The target is an OmpR/PhoB-type domain-containing protein from Streptomycetaceae.

Target sequence: MLVFGDLEVDTDGMEVRRAGEQVALTPTEMRLLLEFSSAPGTVLSRDKLLERVWDYGWGGDTRVVDVHVQRLRTKIGQDRIETVRGFGYKLRG

Starting nanobody, numbered sequentially rather than by an antibody scheme: QLQLVESGGGLVQAGGSMRLSCAASRNVTDDVMGWHRQAPGKQRELVAKIIEIFPTYADSVKGRFTISRDNTKNTVYLQMNSLKVEDTAVYYCAAFEPLGGERYWGQGTQVTVSS

Computed backbone of the complex, before any changes:
């Protein structure tokens, strides 16, 4: 069980709770949250997230990362994932 | 436990067009879908991929090929225009499942471009 403020991430059960309430994530949203949760407080670049979550090392169009970060924010809290302008995103511990 | 079946390959004249289809055995909306190709004596290479609505292409096909998907039919397409002899290859549909990390391949379909 990983805990970040009111967010609880059960990596064994693949369950997420926010303030005690279960949050339904898509498989891609869950994978994205797991990447952030494995390195809390670390800035993950859009290129790194694209490679790690979507398994393509081309670089390419990273707009899909921004779309999924926003979808995740709407479910787990807008302030839980911080934009580090010019560098990427990080999960607030 | 995902099956991918390509169709639409065949013989085509240089400068011509061809559309490949890839039928998936389950909903693939959350999968990264792509097309790879392998020419004789060469390594398999990524041609195009699509993540949701965001396509990405190899430089060699950019502007000539278009990847698209119809999630209501669990089908991915590759529209190939302005074909060249060097596009001759076996084309493979691929899927990558982000959560499980599994990659799946179709059996391939031959595309032959004659001059």
């Amino acid at each position: 069980m990983l805990v970040f403020g009111d967010l609880e991430v059960d990596t064994d059960g693949m369950e997420v709770r926010r303030a005690g309430e279960q949050v339904a994530l898509t498989p891609t949203e869950m994978r994205l949250l797991l990447e952030f949760s494995s390195a809390p407080g670390t800035v993950l670049s859009r290129d790194k997230l694209l490679e790690r979550v979507w398994d393509y090392g081309w670089g390419g169009d990273t707009r899909v990362v921004d779309v999924h970060v926003q979808r995740l924010r709407t479910k787990i809290g807008q302030d839980r994932i911080e934009t580090v302008r010019g560098f990427g995103y990080k999960l607030r511990g | 436990q995902l099956q991918l079946v390509e169709s639409g390959g065949g013989l085509v004249q240089a400068g011509g067009s061809m559309r490949l289809s890839c039928a998936a055995s389950r909903n693939v909306t959350d999968d990264v879908m792509g097309w790879h190709r392998q020419a004789p004596g060469k390594q398999r290479e990524l041609v195009a991929k699509i993540i949701e609505i965001f396509p990405t292409y190899a430089d060699s096909v950019k502007g000539r090929f278009t990847i698209s998907r119809d999630n209501t039919k669990n089908t991915v397409y590759l529209q190939m225009n302005s074909l060249k002899v060097e596009d001759t290859a076996v084309y493979y549909c691929a899927a990558f499942e982000p959560l499980g990390g599994e990659r799946y391949w179709g059996q391939g379909t031959q595309v032959t471009v004659s001059s």

All structures and binding outcomes described here come from computation, not experiment.

The first design carries G101A in the binder's CDR3, where Gly101 makes no steady target contact. This variant is predicted to be no different in binding from the starting nanobody, which remains the working design. Ala101 only grazes target Arg31, and the backbone of binder Asp30 gains a hydrogen bond to target Thr28. A methyl group probably reaches too little of the target to matter.

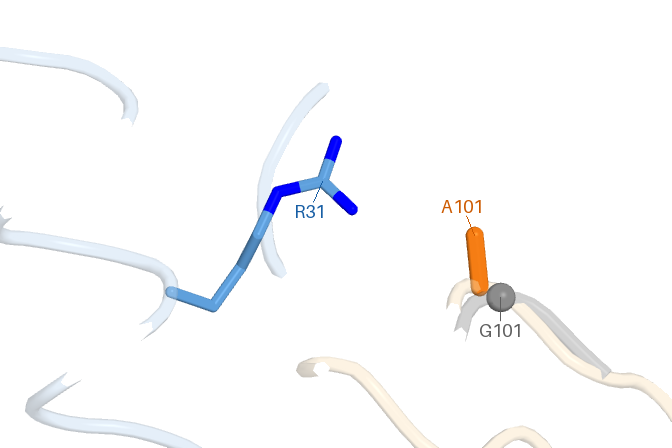
G101A beside target Arg31, with the old side chain gray, the new one orange and the target blue. The close-ups each come from a single predicted structure, whose polar contacts are dashed; some don't hold up in repeat predictions, and the text doesn't count them.

The next design combines E52W, F54K and F96V. Binder Glu52 hydrogen-bonds to target His68 and forms a salt bridge with Arg71, Phe54 rests on target Arg63 and Val64, and Phe96 lies against target Trp54 and Asp55. Carrying these mutations, the nanobody is predicted to bind far more weakly than the working design. It cannot be placed reliably, and the loss cannot be assigned to any one mutation.

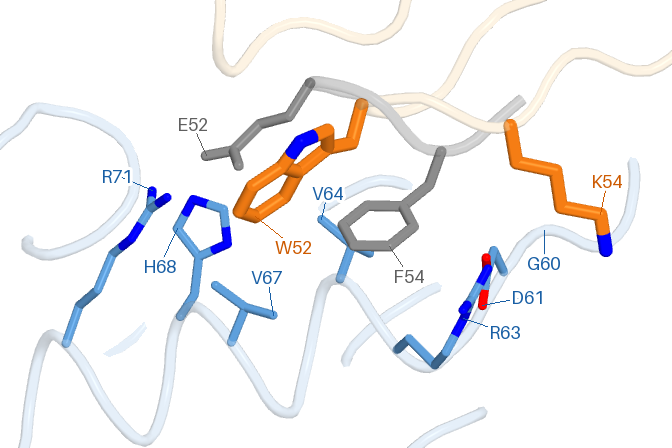
E52W and F54K with target Arg63, Val64, His68 and Arg71.

F54R alone replaces the CDR2 ring that meets target Arg63 and Val64. The variant is expected to bind far less tightly than the working design. No dependable binding geometry emerges, plausibly because a positive charge suits neither the hydrophobic valine nor the neighboring arginine.

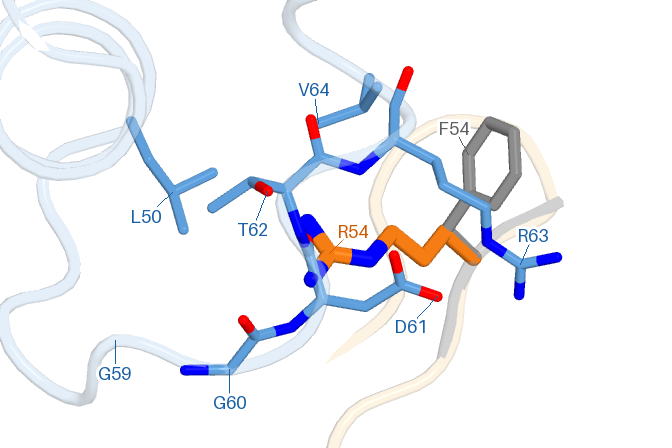
F54R laid onto the earlier design's pose, near target Asp61, Arg63 and Val64.

E52D shortens the binder's acidic side chain facing His68 and Arg71 on a target helix. This variant is a stronger predicted binder and becomes the working design. Asp52 keeps the salt bridge and still touches His68, without the hydrogen bond. New hydrogen bonds join the binder's Asp30 backbone to target Thr28, and its Gly34 backbone and His36 to target Tyr56. The shorter acid may let the binder settle closer.

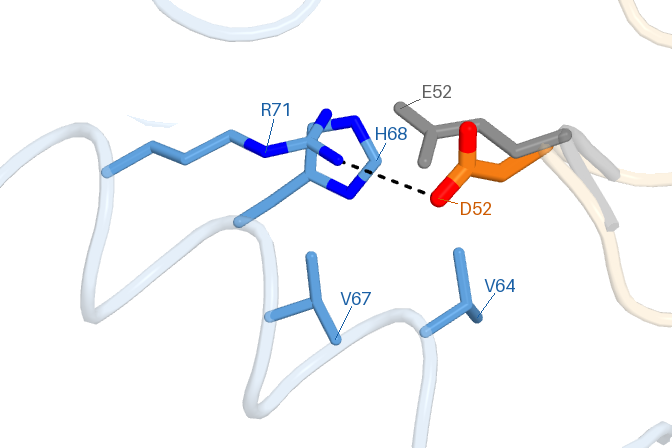
E52D with target Val64, Val67, His68 and Arg71.

G34Y, D52I and F54L come together. Binder Gly34 bonds to target Tyr56, Asp52 pairs with target Arg71, and Phe54 now contacts target Asp61, Arg63, Val64 and Val67. With these mutations, modelled binding is far weaker than in the working design. The binder's placement is uncertain; crowding at position 34, loss of the acid and loss of the ring could each contribute.

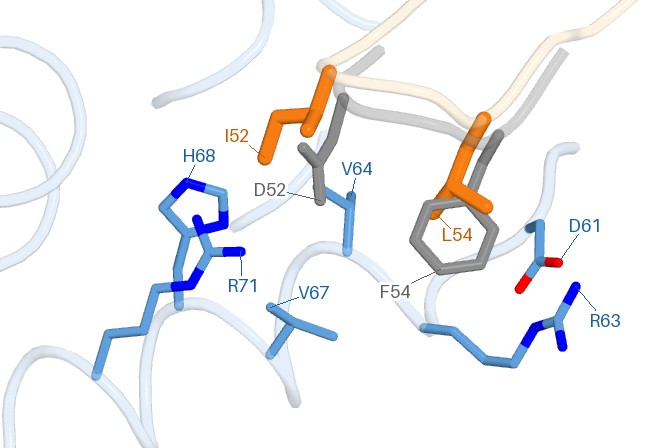
F54L and D52I with target Arg63, Val64, His68 and Arg71.

Another design joins F54N, T56L and L99Y. Besides Phe54, it alters binder Thr56, which touches target Trp58, and Leu99, which nestles among target Met14, Pro27, Met30 and Arg31. It is expected to bind far less tightly than the working design. No reliable complex results, so a cost from disturbing the hydrophobic contacts at 54 and 99 is only an inference.

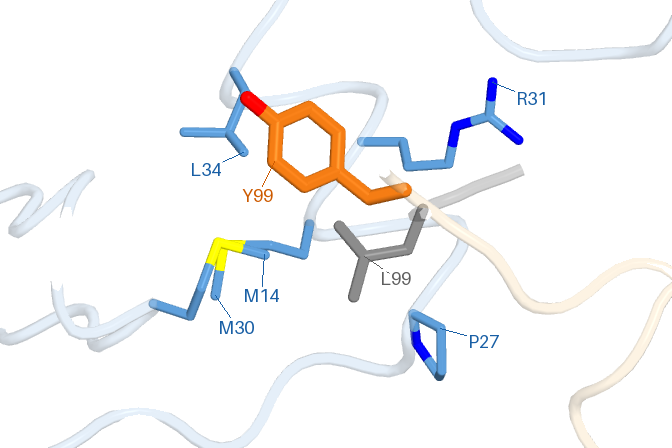
L99Y with target Met14, Pro27, Met30 and Arg31.

T56S, G101R and R103Y alter the threonine on target Trp58, the contact-free glycine, and an arginine that forms a salt bridge with target Asp55 and bonds to its backbone. The variant is a stronger predicted binder and becomes the working design. Arg101 takes over the salt bridge, bonds to the backbone of target Arg52 and lies against target Arg31 despite their like charges. Tyr103 keeps the backbone bond and touches target Tyr56, while Ser56 only brushes the Trp58 loop. The broader CDR3 contact may explain the gain, though no mutation is isolated.

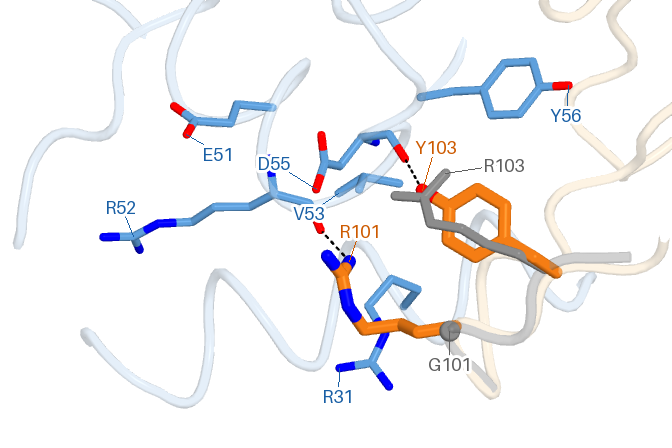
G101R and R103Y with target Arg31, Arg52, Asp55 and Tyr56.

S56T reverts the binder serine that skims target Trp58, Gly59 and Gly60. Carrying it, the nanobody is predicted to bind no differently, and the working design keeps serine. Thr56 regains firmer contact with Trp58 to no evident benefit, suggesting that the preceding gain comes from G101R, R103Y or both.

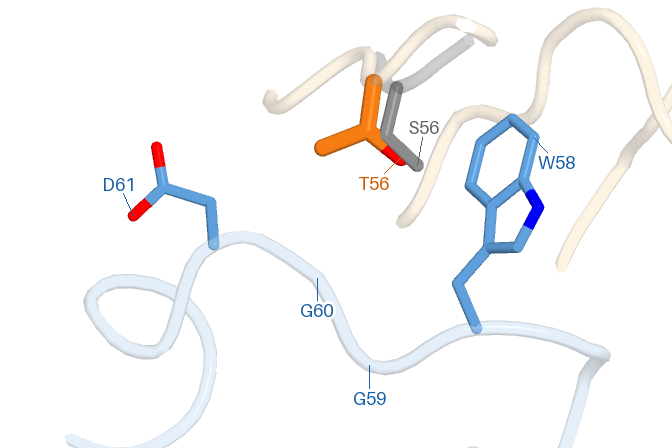
S56T with target Trp58, Gly59, Gly60 and Asp61.

F54K replaces the binder ring lying across target Asp61, Arg63, Val64 and Val67. The variant is expected to bind far less tightly than the working design. As with arginine, no trustworthy placement is found, again suggesting that this patch tolerates positive charge poorly.

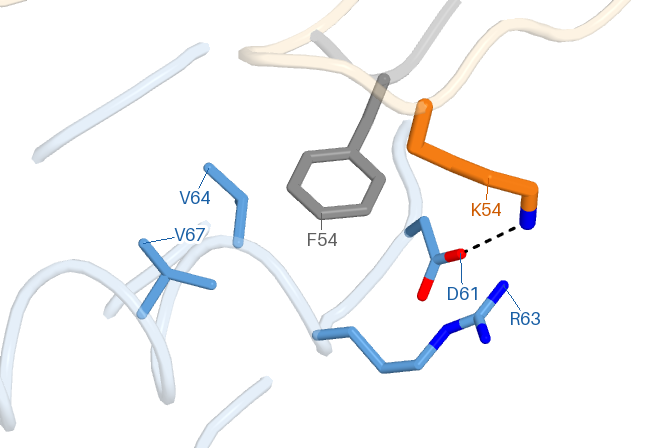
F54K with target Asp61, Arg63, Val64 and Val67.

F54M exchanges the same ring, on the same target patch, for methionine. Predicted binding is no different from that of the working design, which retains Phe54. Met54 contacts only target Asp61, and the salt bridge from binder Arg101 disappears, while binder Ser56 and Pro98 gain contact with target Tyr56 and Pro27, respectively. A sizeable nonpolar side chain apparently suffices without being aromatic.

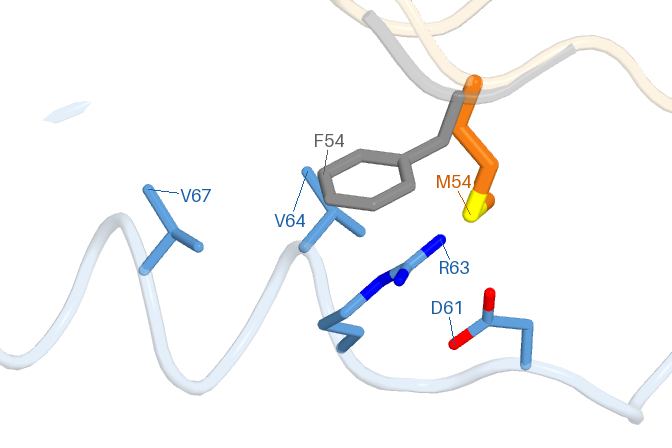
F54M with target Asp61, Arg63, Val64 and Val67.

I51V trims a CDR2 residue that sits against target Trp54 and Val64. Carrying I51V, the nanobody is predicted to be a stronger binder, and it becomes the working design. Val51 keeps both contacts and adds target Tyr56; binder Pro98 reaches target Pro27, while Asp52 leaves target His68. The smaller branched side chain may fit better beside the aromatic rings.

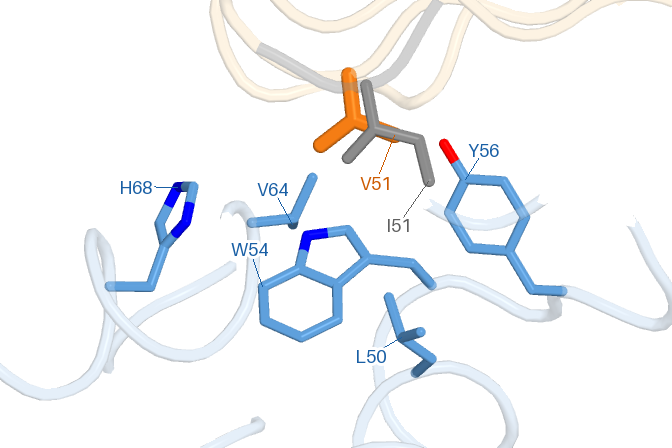
I51V with target Trp54, Tyr56 and Val64.

D31S accompanies the reversions D52E and Y103R. Binder Asp31 has no steady partner, Asp52 pairs with target Arg71, and Tyr103 touches and hydrogen-bonds to target Asp55. The variant is expected to bind less tightly than the working design. Ser31 stays unengaged, Glu52 regains target His68 and Arg103 pairs with Asp55, but the bond from the binder's Asp30 backbone to target Thr28 is lost. The mixed contact changes do not clearly explain the decline, although it agrees with the earlier preference for Asp52.

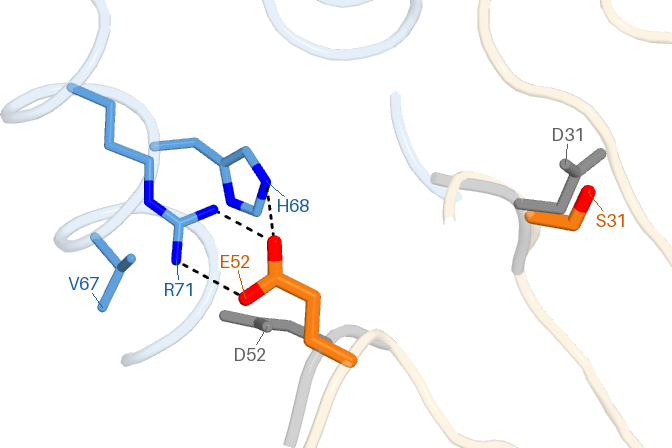
D52E and D31S, with target Val67, His68 and Arg71.

F96M changes the CDR3 ring resting on target Trp54 and Asp55. This variant is a far weaker predicted binder than the working design. Met96 touches the same residues, but binder Pro98 loses its backbone bond to target Arg31, and binder Arg101 and Tyr103 lose their packing against Arg31 and Asp55, respectively. The rigid ring may brace the surrounding loop.

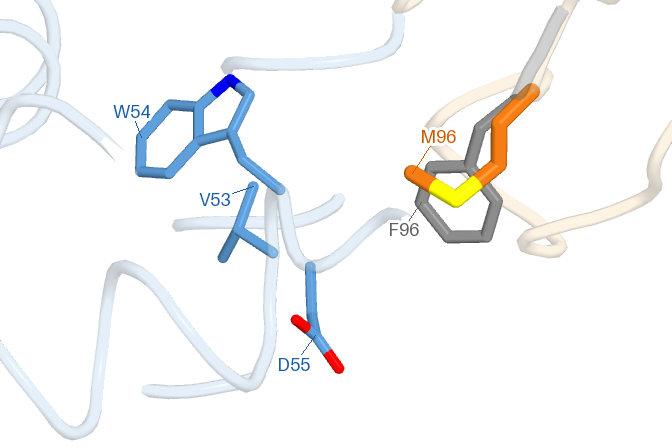
F96M with target Val53, Trp54 and Asp55.

L99N replaces the binder leucine that contacts target Met14, Pro27 and Met30 and bonds through its backbone to Arg31. With L99N, computed binding is far weaker than in the working design. Asn99 retains only Pro27, and neighboring Pro98 loses target Pro27 and Thr28. A polar amide is probably a poor match for this hydrophobic patch.

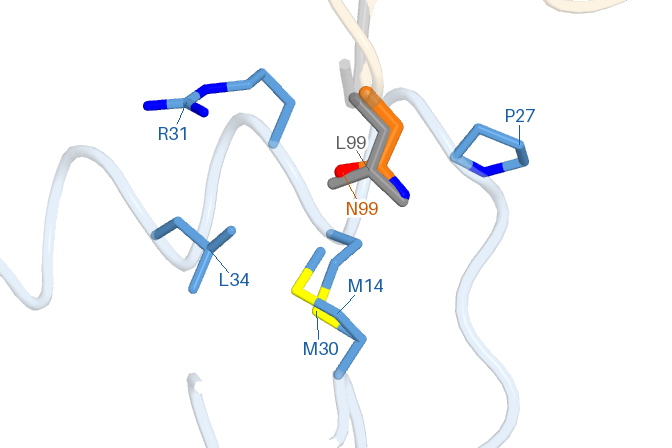
L99N with target Met14, Pro27, Met30 and Arg31.

D30T, F96M and P98L are combined next. Binder Asp30 and Pro98 both touch target Pro27 and Thr28, hydrogen-bonding to Thr28 and Arg31, respectively, while Phe96 covers target Trp54 and Asp55. The variant is expected to bind far less tightly than the working design. Thr30 keeps only Pro27, Leu98 meets target Thr28 and Val53, and Met96 retains the ring's partners. F96M alone could account for the loss, leaving the other effects unresolved.

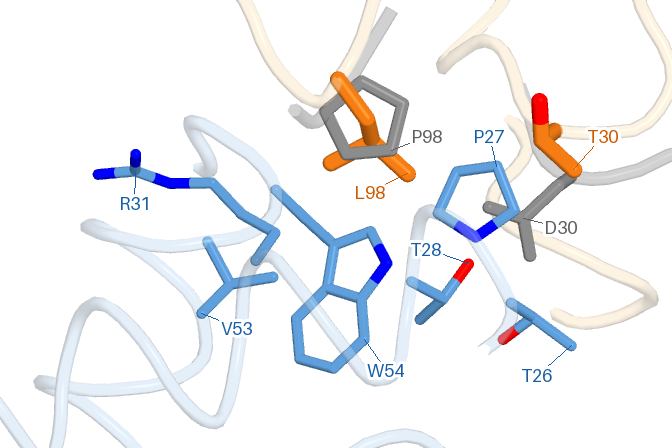
P98L and D30T with target Pro27, Thr28, Arg31 and Val53.

D52S substitutes serine for the binder acid paired with target Arg71. This variant is a far weaker predicted binder than the working design. Ser52 scarcely reaches Arg71, and binder Ala58 loses contact with target Trp58. The missing salt bridge is the likely cause.

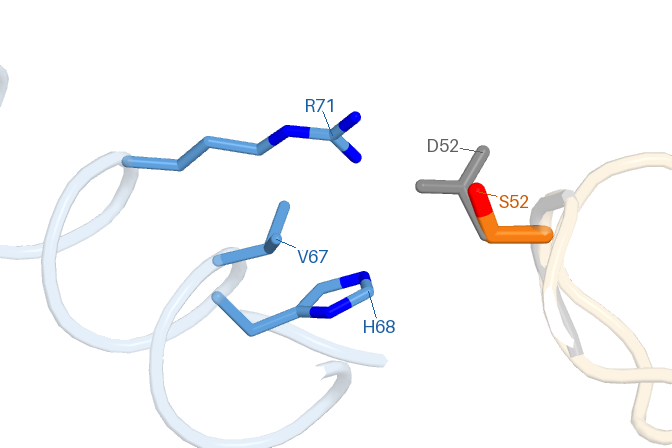
D52S with target Val67, His68 and Arg71.

V32P alters a CDR1 residue that leans on target Trp54. Carrying it, the nanobody is predicted to be a weaker binder than the working design. Pro32 still touches Trp54, so the contacts offer no explanation; proline's backbone constraint may be responsible.

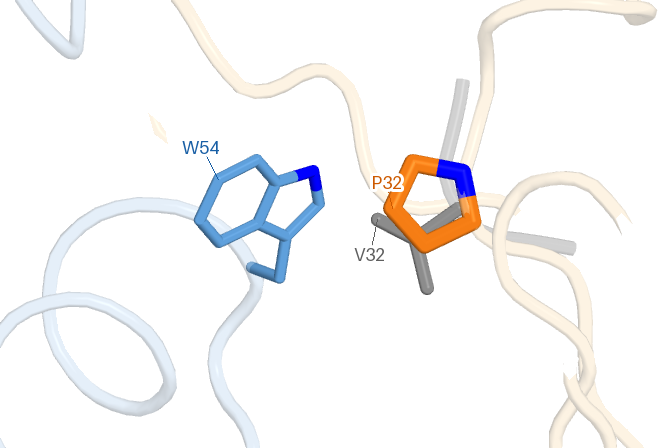
V32P beside target Trp54.

The best design overall carries I51V, E52D, T56S, G101R and R103Y. It has a confidently modelled interface and is predicted to bind far more strongly than the starting nanobody.

Final sequence: QLQLVESGGGLVQAGGSMRLSCAASRNVTDDVMGWHRQAPGKQRELVAKIVDIFPSYADSVKGRFTISRDNTKNTVYLQMNSLKVEDTAVYYCAAFEPLGREYYWGQGTQVTVSS

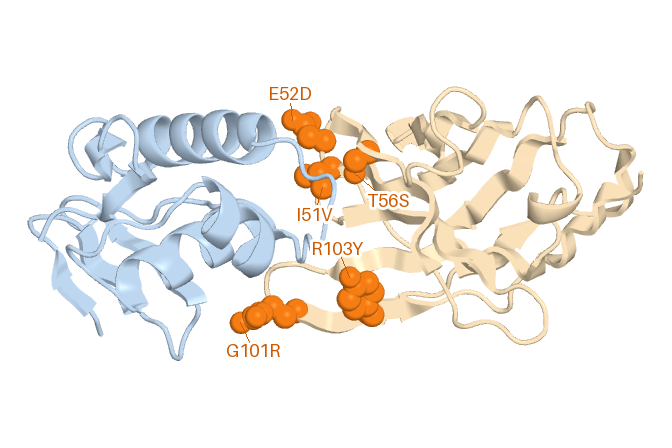
The final complex, with the target pale blue, the binder pale orange and side chains that differ from the start as orange spheres.

Against this target, the predictions favor nonpolar anchors supported by well-placed polar groups. In the binder's CDR2, they favor valine at 51 against target Trp54, Tyr56 and Val64, a short acid at 52 facing target Arg71, and phenylalanine or methionine at 54. In CDR3, they favor phenylalanine at 96 on target Trp54, leucine at 99 among target Met14, Pro27 and Met30, and the Arg101 and Tyr103 pair near target Arg31 and Asp55. Binder position 56 accepts serine or threonine. The predictions argue against removing the charge at 52, adding positive charge at 54, and placing methionine at 96, asparagine at 99 or proline at 32.